Reshaping a nanobody against an acyl carrier protein

The binder covers a largely helical surface of an acyl carrier protein from Caulobacterales, where a hydrophobic patch lies among acidic side chains. The binder is a nanobody with three variable loops, CDR1 to CDR3. Every structure and outcome here comes from prediction, and no affinity has been measured.

Target sequence: MAQMIPSDDELFDVISKEALIDRATLTREANLEDLGIASLDVISVLFEVEERYGIVVEAEELSDCKTLGELMDKLKDRAQAAASV

Starting nanobody: DVQLVESGGGLVQAGGSLRVSCAASGRISSRYIMGWFRQAPGKEREFVAAINWSSGNAYYADSVKGRFTISRDSAKNTVYLQMNSLKPEDTAVYYCAAIDRSLRRRRGVDDIFDYWGQGTQVTVSS

Co-folded model of the target and the binder:
């Protein structure tokens, strides 16, 4: 329960697996457009993050993100908000 | 194997509502993305909405958000798309899809993990 906030490494692993991207290319500074993640791959990542961490994020919230680090920070913020009981 | 049958398409006036349904036969697992896509004449097929079969949580394309609602009835093995405030731009063939997240990129082995219906026409007149 207290472990519902993913680390950067955990998020990189989910993104690599779900979008079939080489883990070694994933950095916080990576540009999302350059990674070439398809819309269905984004949805797959979001569903996996929901299953692992209870995070629900609207896809429109991610449209502001230019780098992978920005996306990961939004996911972490939502995990923090969901962690209280 | 999953077989998908869409129904409920038709002609509707702008501003109107329509519900399309997708009945699935076969096994649907928690690892499937169930969703709706559409293709207008001369355009590429585009994402409309997807639902997590197990949780019921959904995601929508920006162009339909606030107007369309995807839902599922696991007892009936059916996915619905409720389309409100329809616009002529929504005119398209609507396809139901089931996509296995675990193996969706492994199409060359004994499994086919992207299942699509034949489509149902939705026409919105001005």
């Amino acid at each position: 329960m207290a472990q519902m906030i993913p680390s950067d490494d955990e998020l990189f692993d989910v993104i690599s697996k779900e979008a079939l991207i080489d883990r070694a290319t994933l950095t916080r500074e990576a540009n999302l457009e350059d990674l070439g993640i398809a819309s269905l791959d984004v949805i797959s990542v979001l569903f996996e993050v929901e299953e692992r961490y209870g995070i629900v994020v609207e896809a429109e919230e991610l449209s502001d993100c230019k780098t992978l680090g920005e996306l990961m920070d939004k996911l972490k913020d939502r995990a923090q908000a969901a962690a209280s009981v | 194997d999953v077989q998908l049958v869409e129904s409920g398409g038709g002609l509707v006036q702008a501003g109107g509502s329509l519900r399309v349904s997708c009945a699935a036969s076969g096994r649907i697992s928690s690892r499937y993305i169930m969703g709706w896509f559409r293709q207008a004449p001369g355009k590429e097929r585009e994402f409309v909405a997807a639902i997590n079969w197990s949780s019921g949580n959904a995601y929508y394309a920006d162009s339909v958000k606030g107007r369309f609602t995807i839902s599922r009835d696991s007892a009936k093995n059916t996915v619905y798309l409720q389309m409100n405030s329809l616009k002529p731009e929504d005119t398209a063939v609507y396809y139901c899809a089931a996509i296995d997240r675990s193996l969706r990129r492994r199409r060359g082995v004994d499994d086919i993990f992207d299942y699509w219906g034949q489509g149902t026409q939705v026409t919105v007149s001005s």

Numbering is sequential along each chain, without an antibody scheme. Substitutions are always in the binder, and each candidate is built from and compared with the incumbent, the best design so far.

Problem: Assuming the Asn52Arg variant were built, would it beat the incumbent?

Solution: Probably not; it would fall short. In CDR2, Asn52 rests against target Phe47. Arginine could in principle reach nearby glutamates, but this candidate has no reliable pose to explain the loss.

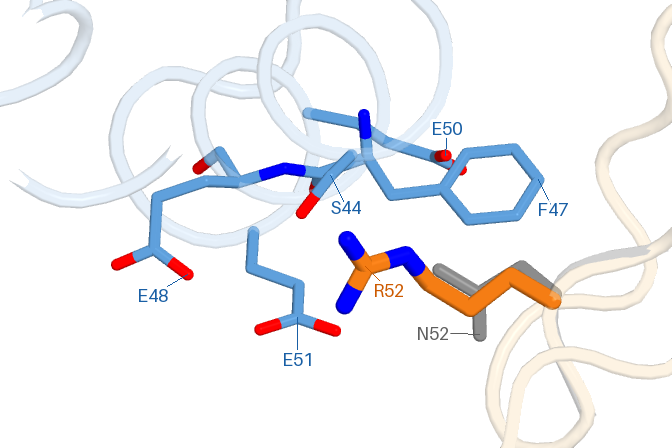
Asn52Arg is overlaid on the earlier pose near target Phe47, Glu50 and Glu51, with the old side chain gray, the new one orange and target residues blue. In every panel, a dashed line is a polar contact in that particular model; only those that persist from model to model count as bonds in the text.

Problem: Suppose Arg104Met were introduced. What would happen to binding?

Solution: It would probably weaken. Arg104 in CDR3 forms a salt bridge with target Asp41, which neutral methionine cannot do, and the docking becomes uncertain. Removing positive charge here with nothing to compensate may be the cost.

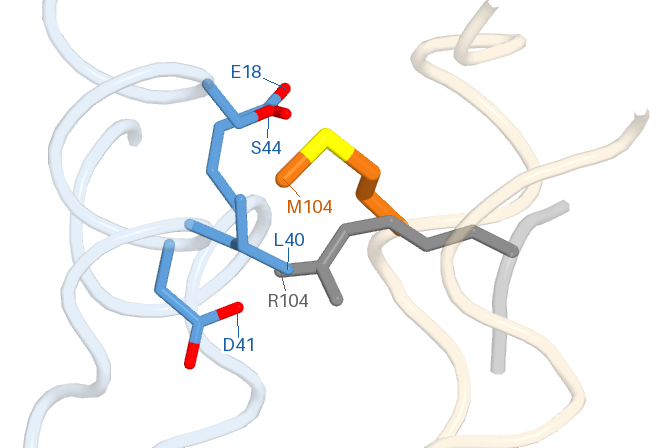
Arg104Met is shown with target Glu18, Leu40, Asp41 and Ser44.

Problem: Does Ala50Gly + Ser55Lys leave affinity intact?

Solution: No, predicted affinity drops. In CDR2, Ala50 touches target Ile43 and Ser55 hydrogen-bonds to target Glu50. Glycine removes a methyl group and lysine replaces a short donor with a long one. Either could explain why no dependable pose emerges.

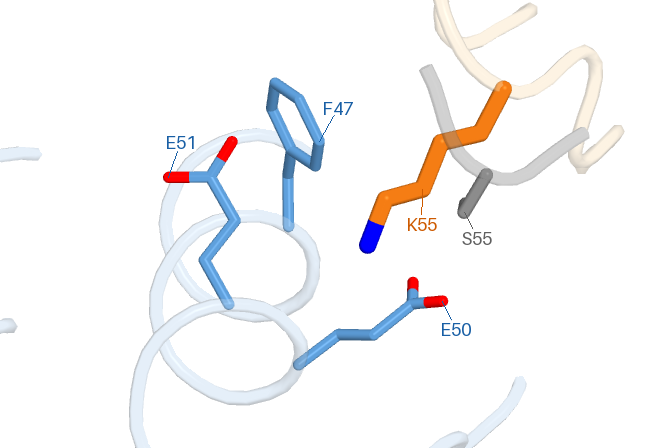
Ser55Lys is shown with target Phe47, Glu50 and Glu51.

Problem: Does Tyr59Gly + Arg104Lys make a better binder?

Solution: No, a worse one is predicted. Tyr59 in CDR2 lies across target Leu46, Phe47 and Val57 to Ala59, and hydrogen-bonds to the Val57 backbone. Lysine keeps the charge that pairs with target Asp41, so the missing ring is the likelier culprit, though the pose is unresolved and neither substitution is isolated.

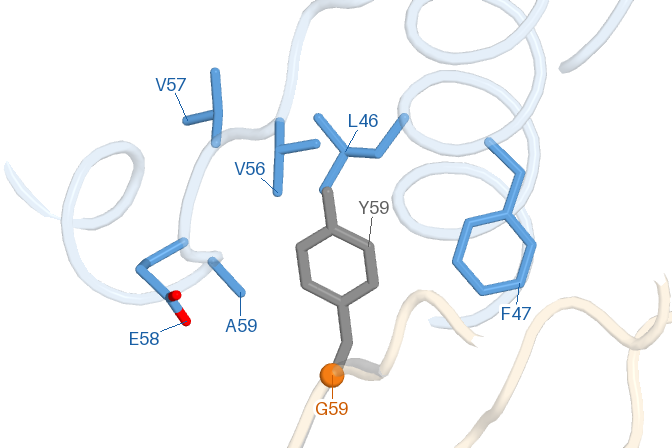
Tyr59Gly is overlaid on the earlier pose beside target Leu46, Phe47 and Val56 to Ala59.

Problem: Is the Asn57Thr variant likely to gain or lose affinity?

Solution: Likely to gain, and it becomes the incumbent. Asn57 in CDR2 both hydrogen-bonds to and presses against target Glu50. Threonine keeps the hydrogen bond but adds no contact, so the contacts leave the gain unexplained.

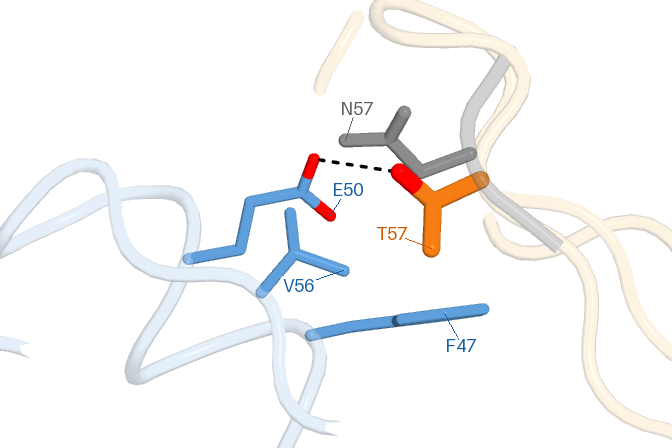
Asn57Thr is shown with target Phe47, Glu50 and Val56.

Problem: Does Thr57Leu + Arg107Trp undermine what the incumbent does well?

Solution: Yes, predicted binding weakens. Leucine touches target Phe47, Glu50 and Val56 but gives up the hydrogen bond to Glu50, while CDR3 position 107 makes no lasting contact either way. Binder Arg104 gains contact with target Leu20, but binder Asp62 nears the like-charged target Glu60. The extra packing may not repay these polar costs.

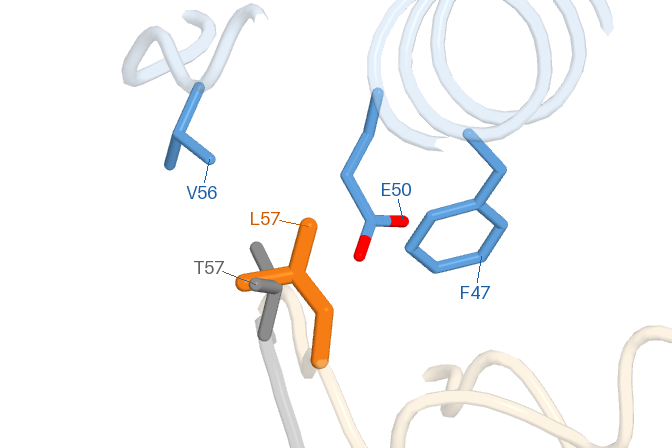
Thr57Leu is shown with target Phe47, Glu50 and Val56.

Problem: Assuming the Asn52Arg + Ile99Asp variant were built, would it beat the incumbent?

Solution: Most likely, yes, and both substitutions carry forward. Asn52 touches target Phe47 and hydrogen-bonds to target Glu50; arginine keeps the Phe47 contact and forms salt bridges with target Glu50 and Glu51. Binder Arg101 loses its bridge to Glu51 but gains a hydrogen bond to the target Ser44 backbone. CDR3 position 99 makes no stable contact in either design. Since Asn52Arg alone lost earlier, its value seems to depend on binder Thr57, Asp99 or both.

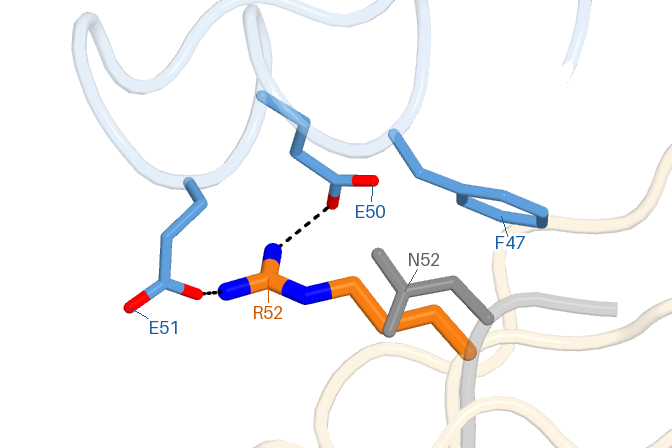
Asn52Arg is shown with target Phe47, Glu50 and Glu51.

Problem: Suppose Arg52Glu + Tyr59Arg were introduced. What would happen to binding?

Solution: It would probably weaken sharply, and the model finds no convincing placement. Glutamate would repel target Glu50 and Glu51, the partners of Arg52. Arginine also seems a poor replacement for a ring lying on target Ile43, Leu46 and Phe47.

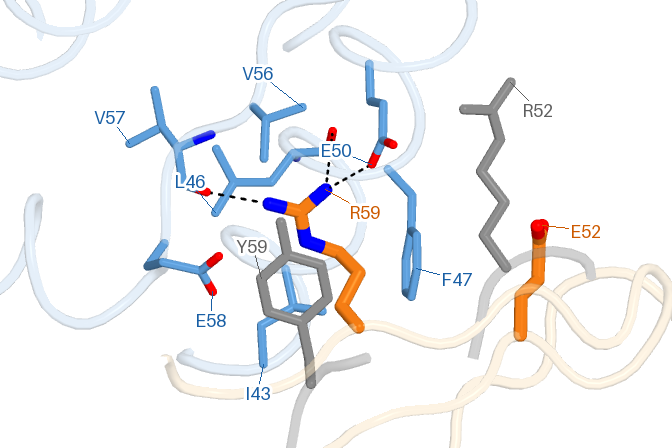
Arg52Glu + Tyr59Arg is shown with target Ile43, Leu46, Phe47, Glu50 and Val56 to Glu58.

Problem: Does Ser55Gln + Arg104Tyr leave affinity intact?

Solution: No, predicted affinity drops steeply, with no trustworthy pose. Ser55 hydrogen-bonds to target Glu50, and Arg104 now pairs with target Glu18. Glutamine may be too long for the former role, and tyrosine lacks the charge for the latter.

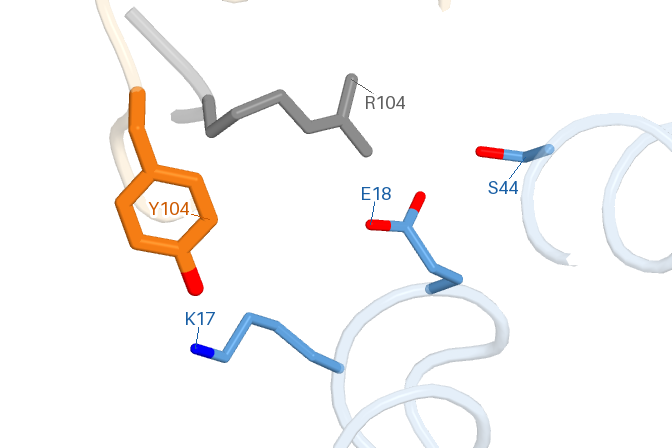
Arg104Tyr is overlaid on the earlier pose near target Lys17, Glu18 and Ser44.

Problem: Does Arg31Phe + Arg104Gln make a better binder?

Solution: No, a far worse one is expected. Arg31 in CDR1 forms a salt bridge with target Glu51, as Arg104 does with target Glu18. Both replacements are neutral, which plausibly explains the uncertain docking against so acidic a surface.

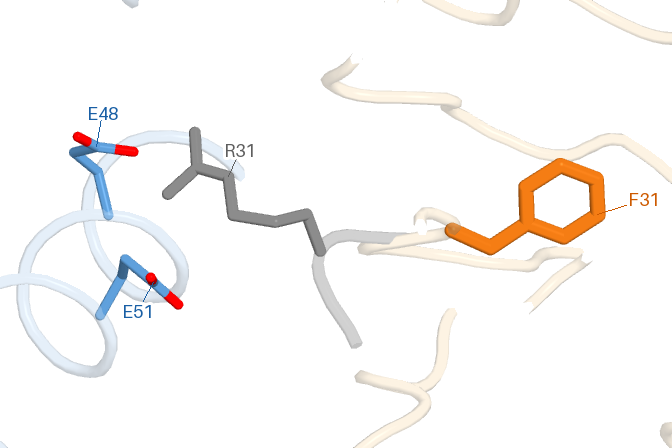
Arg31Phe is overlaid on the earlier pose near target Glu48 and Glu51.

Problem: Is the Ile33Thr + Arg101Ile variant likely to gain or lose affinity?

Solution: Likely to lose a great deal. Ile33 in CDR1 touches target Phe47, while Arg101 in CDR3 bridges target Glu18 and Glu48 and hydrogen-bonds to the target Ser44 backbone. No clear pose remains, perhaps because a polar group now faces the ring and a hydrocarbon faces the acids.

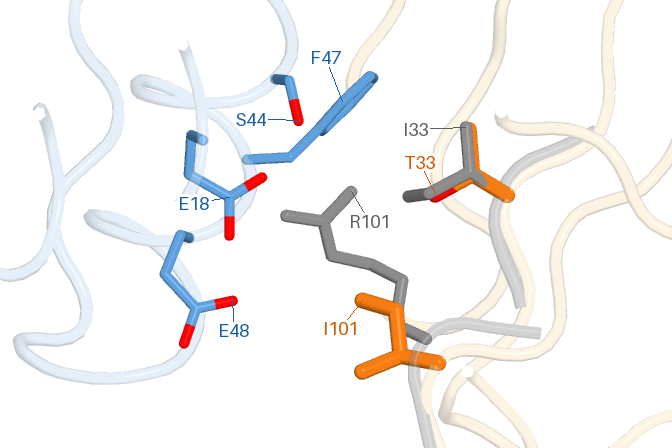
Ile33Thr + Arg101Ile is overlaid on the earlier pose near target Glu18, Ser44, Phe47 and Glu48.

Problem: Does Thr57Arg + Arg101Glu undermine what the incumbent does well?

Solution: Yes, severely, by prediction, and the complex cannot be placed reliably. Arginine replaces the compact hydrogen-bonding partner of target Glu50. Glutamate reverses the charge facing target Glu18 and Glu48, which probably causes repulsion.

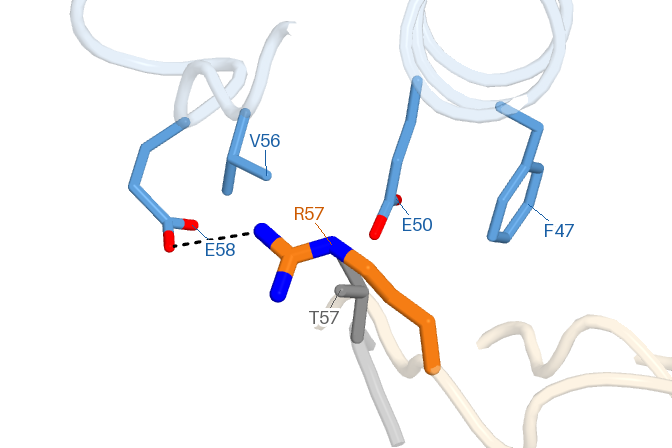
Thr57Arg is shown with target Phe47, Glu50, Val56 and Glu58.

Problem: Assuming the Arg101Asn variant were built, would it beat the incumbent?

Solution: Probably not; it would fall far short, with its docking in doubt. Asparagine can donate hydrogen bonds but lacks the charge and reach to bridge target Glu18 and Glu48. This lone substitution suggests that polarity is not enough here.

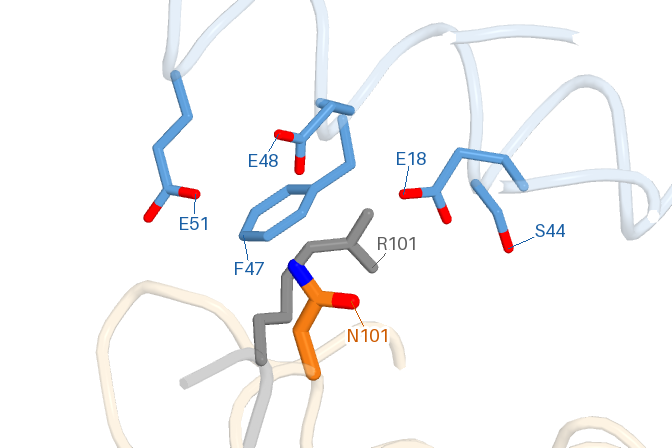
Arg101Asn is shown with target Glu18, Ser44, Phe47, Glu48 and Glu51.

Problem: Suppose Ala50Glu + Tyr59Glu were introduced. What would happen to binding?

Solution: It would probably weaken greatly, and no credible pose appears. Ala50 now touches target Phe47, and Tyr59 covers target Ile43, Leu46 and Phe47. Burying carboxylates against this hydrophobic patch is presumably costly.

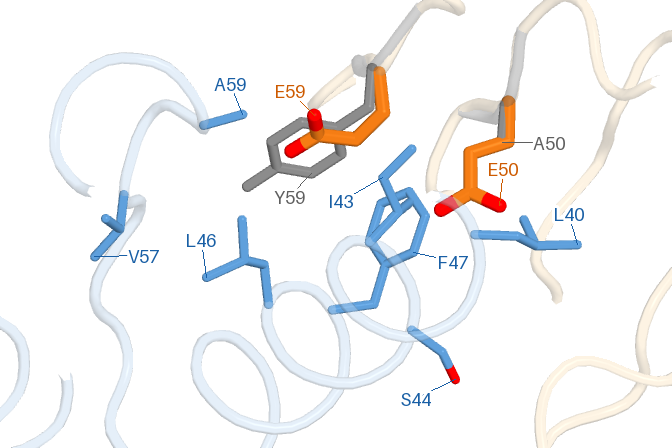
Ala50Glu + Tyr59Glu is overlaid on the earlier pose near target Ile43, Leu46 and Phe47.

Problem: Does Arg104Pro + Ile112Arg leave affinity intact?

Solution: Predicted affinity actually increases, making this the incumbent. Proline gives up the bridge to target Glu18 and makes no persistent contact. At CDR3 position 112, arginine keeps isoleucine's contact with target Leu40 and adds a salt bridge to target Asp41. The relocated charge may compensate for losing Arg104, though proline could also help by shaping the loop.

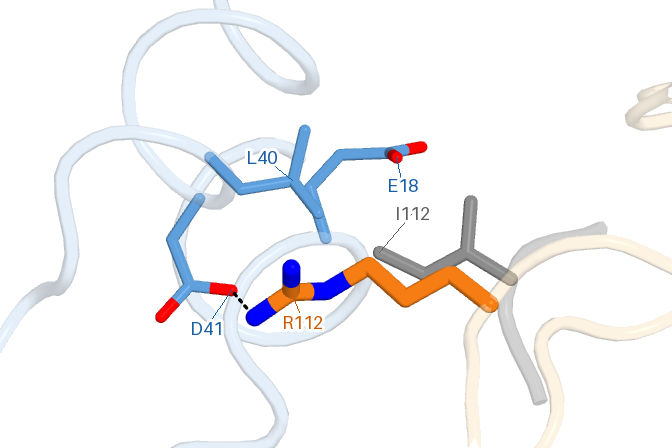
Ile112Arg is shown with target Glu18, Leu40 and Asp41.

Problem: Does Thr57Arg + Arg112Met make a better binder?

Solution: No, a much worse one is predicted. Arg57 bridges target Glu50 and Glu58, but binder Arg52 and Ser55 lose their hold on Glu50, and binder Asp62 nears target Glu60. Methionine still touches target Leu40 but forfeits the bridge to target Asp41. The new salt bridges apparently fail to offset those losses.

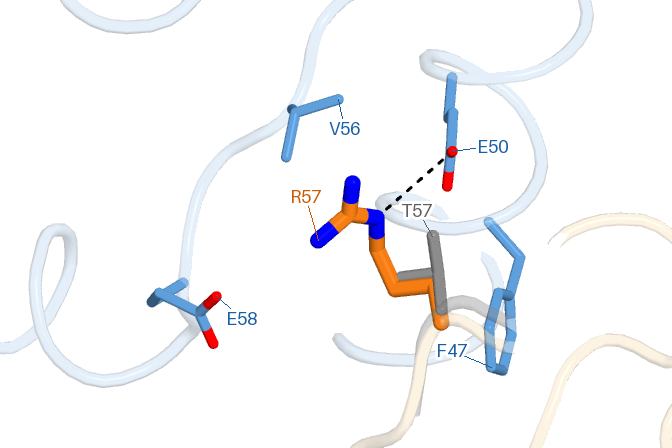
Thr57Arg is shown with target Phe47, Glu50, Val56 and Glu58.

Problem: Is the Arg52Asn + Arg105Glu variant likely to gain or lose affinity?

Solution: Likely to lose. Asparagine keeps contact with target Phe47 but trades the bridges to target Glu50 and Glu51 for a hydrogen bond to Glu50. Arg105 in CDR3 bridges target Asp41, touches Leu20 and hydrogen-bonds to the Glu18 backbone; glutamate instead touches target Lys17 and sits near the like-charged Glu18. Both substitutions plausibly worsen the charge match.

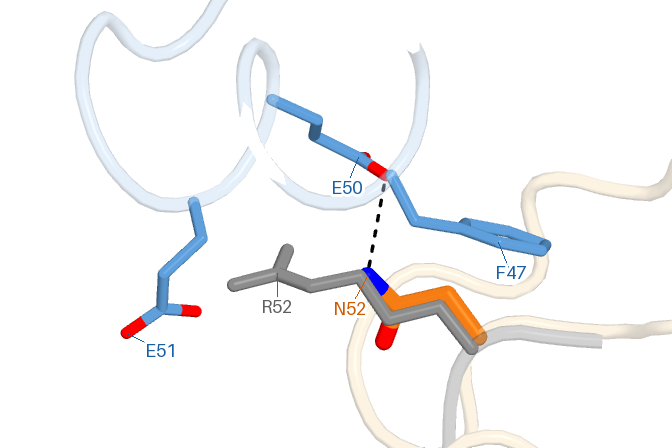
Arg52Asn is shown with target Phe47, Glu50 and Glu51.

The best design carries Asn52Arg + Asn57Thr + Ile99Asp + Arg104Pro + Ile112Arg. It is predicted to bind far better than the starting nanobody, with moderate confidence in its interface.

Final nanobody: DVQLVESGGGLVQAGGSLRVSCAASGRISSRYIMGWFRQAPGKEREFVAAIRWSSGTAYYADSVKGRFTISRDSAKNTVYLQMNSLKPEDTAVYYCAADDRSLPRRRGVDDRFDYWGQGTQVTVSS

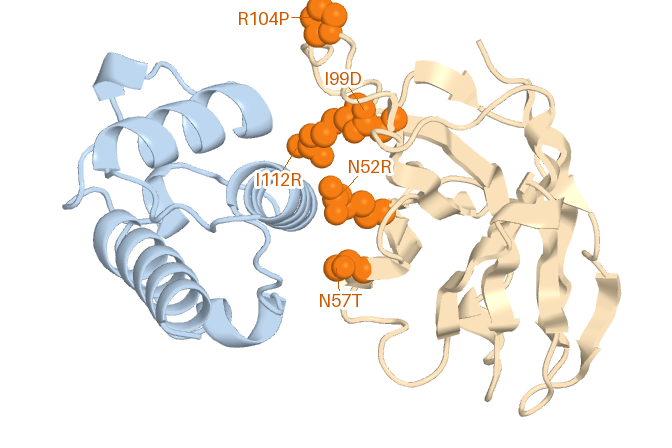
The final complex shows the target in pale blue, the binder in pale orange and side chains that differ from the start as orange spheres.

The predictions favor nonpolar contact with target Leu40, Ile43, Leu46 and Phe47, supplied by binder Ile33, Ala50, Tyr59 and framework Phe37 and Phe47. Around that patch they favor long, positive side chains: binder Arg101 for target Glu18 and Glu48, Arg31 and Arg52 for Glu51, Arg105 and Arg112 for Asp41, and framework Lys65 for Glu60. Target Glu50 appears best served by binder Arg52 together with small hydroxyl side chains at 55 and 57.

The predictions disfavor replacing binder Arg101, putting charges on the hydrophobic patch, facing acids with acids, and enlarging binder positions 55 and 57. Most of these lessons rest on paired substitutions, and as binder positions 52 and 104 show, the worth of an arginine can depend on the rest of the design.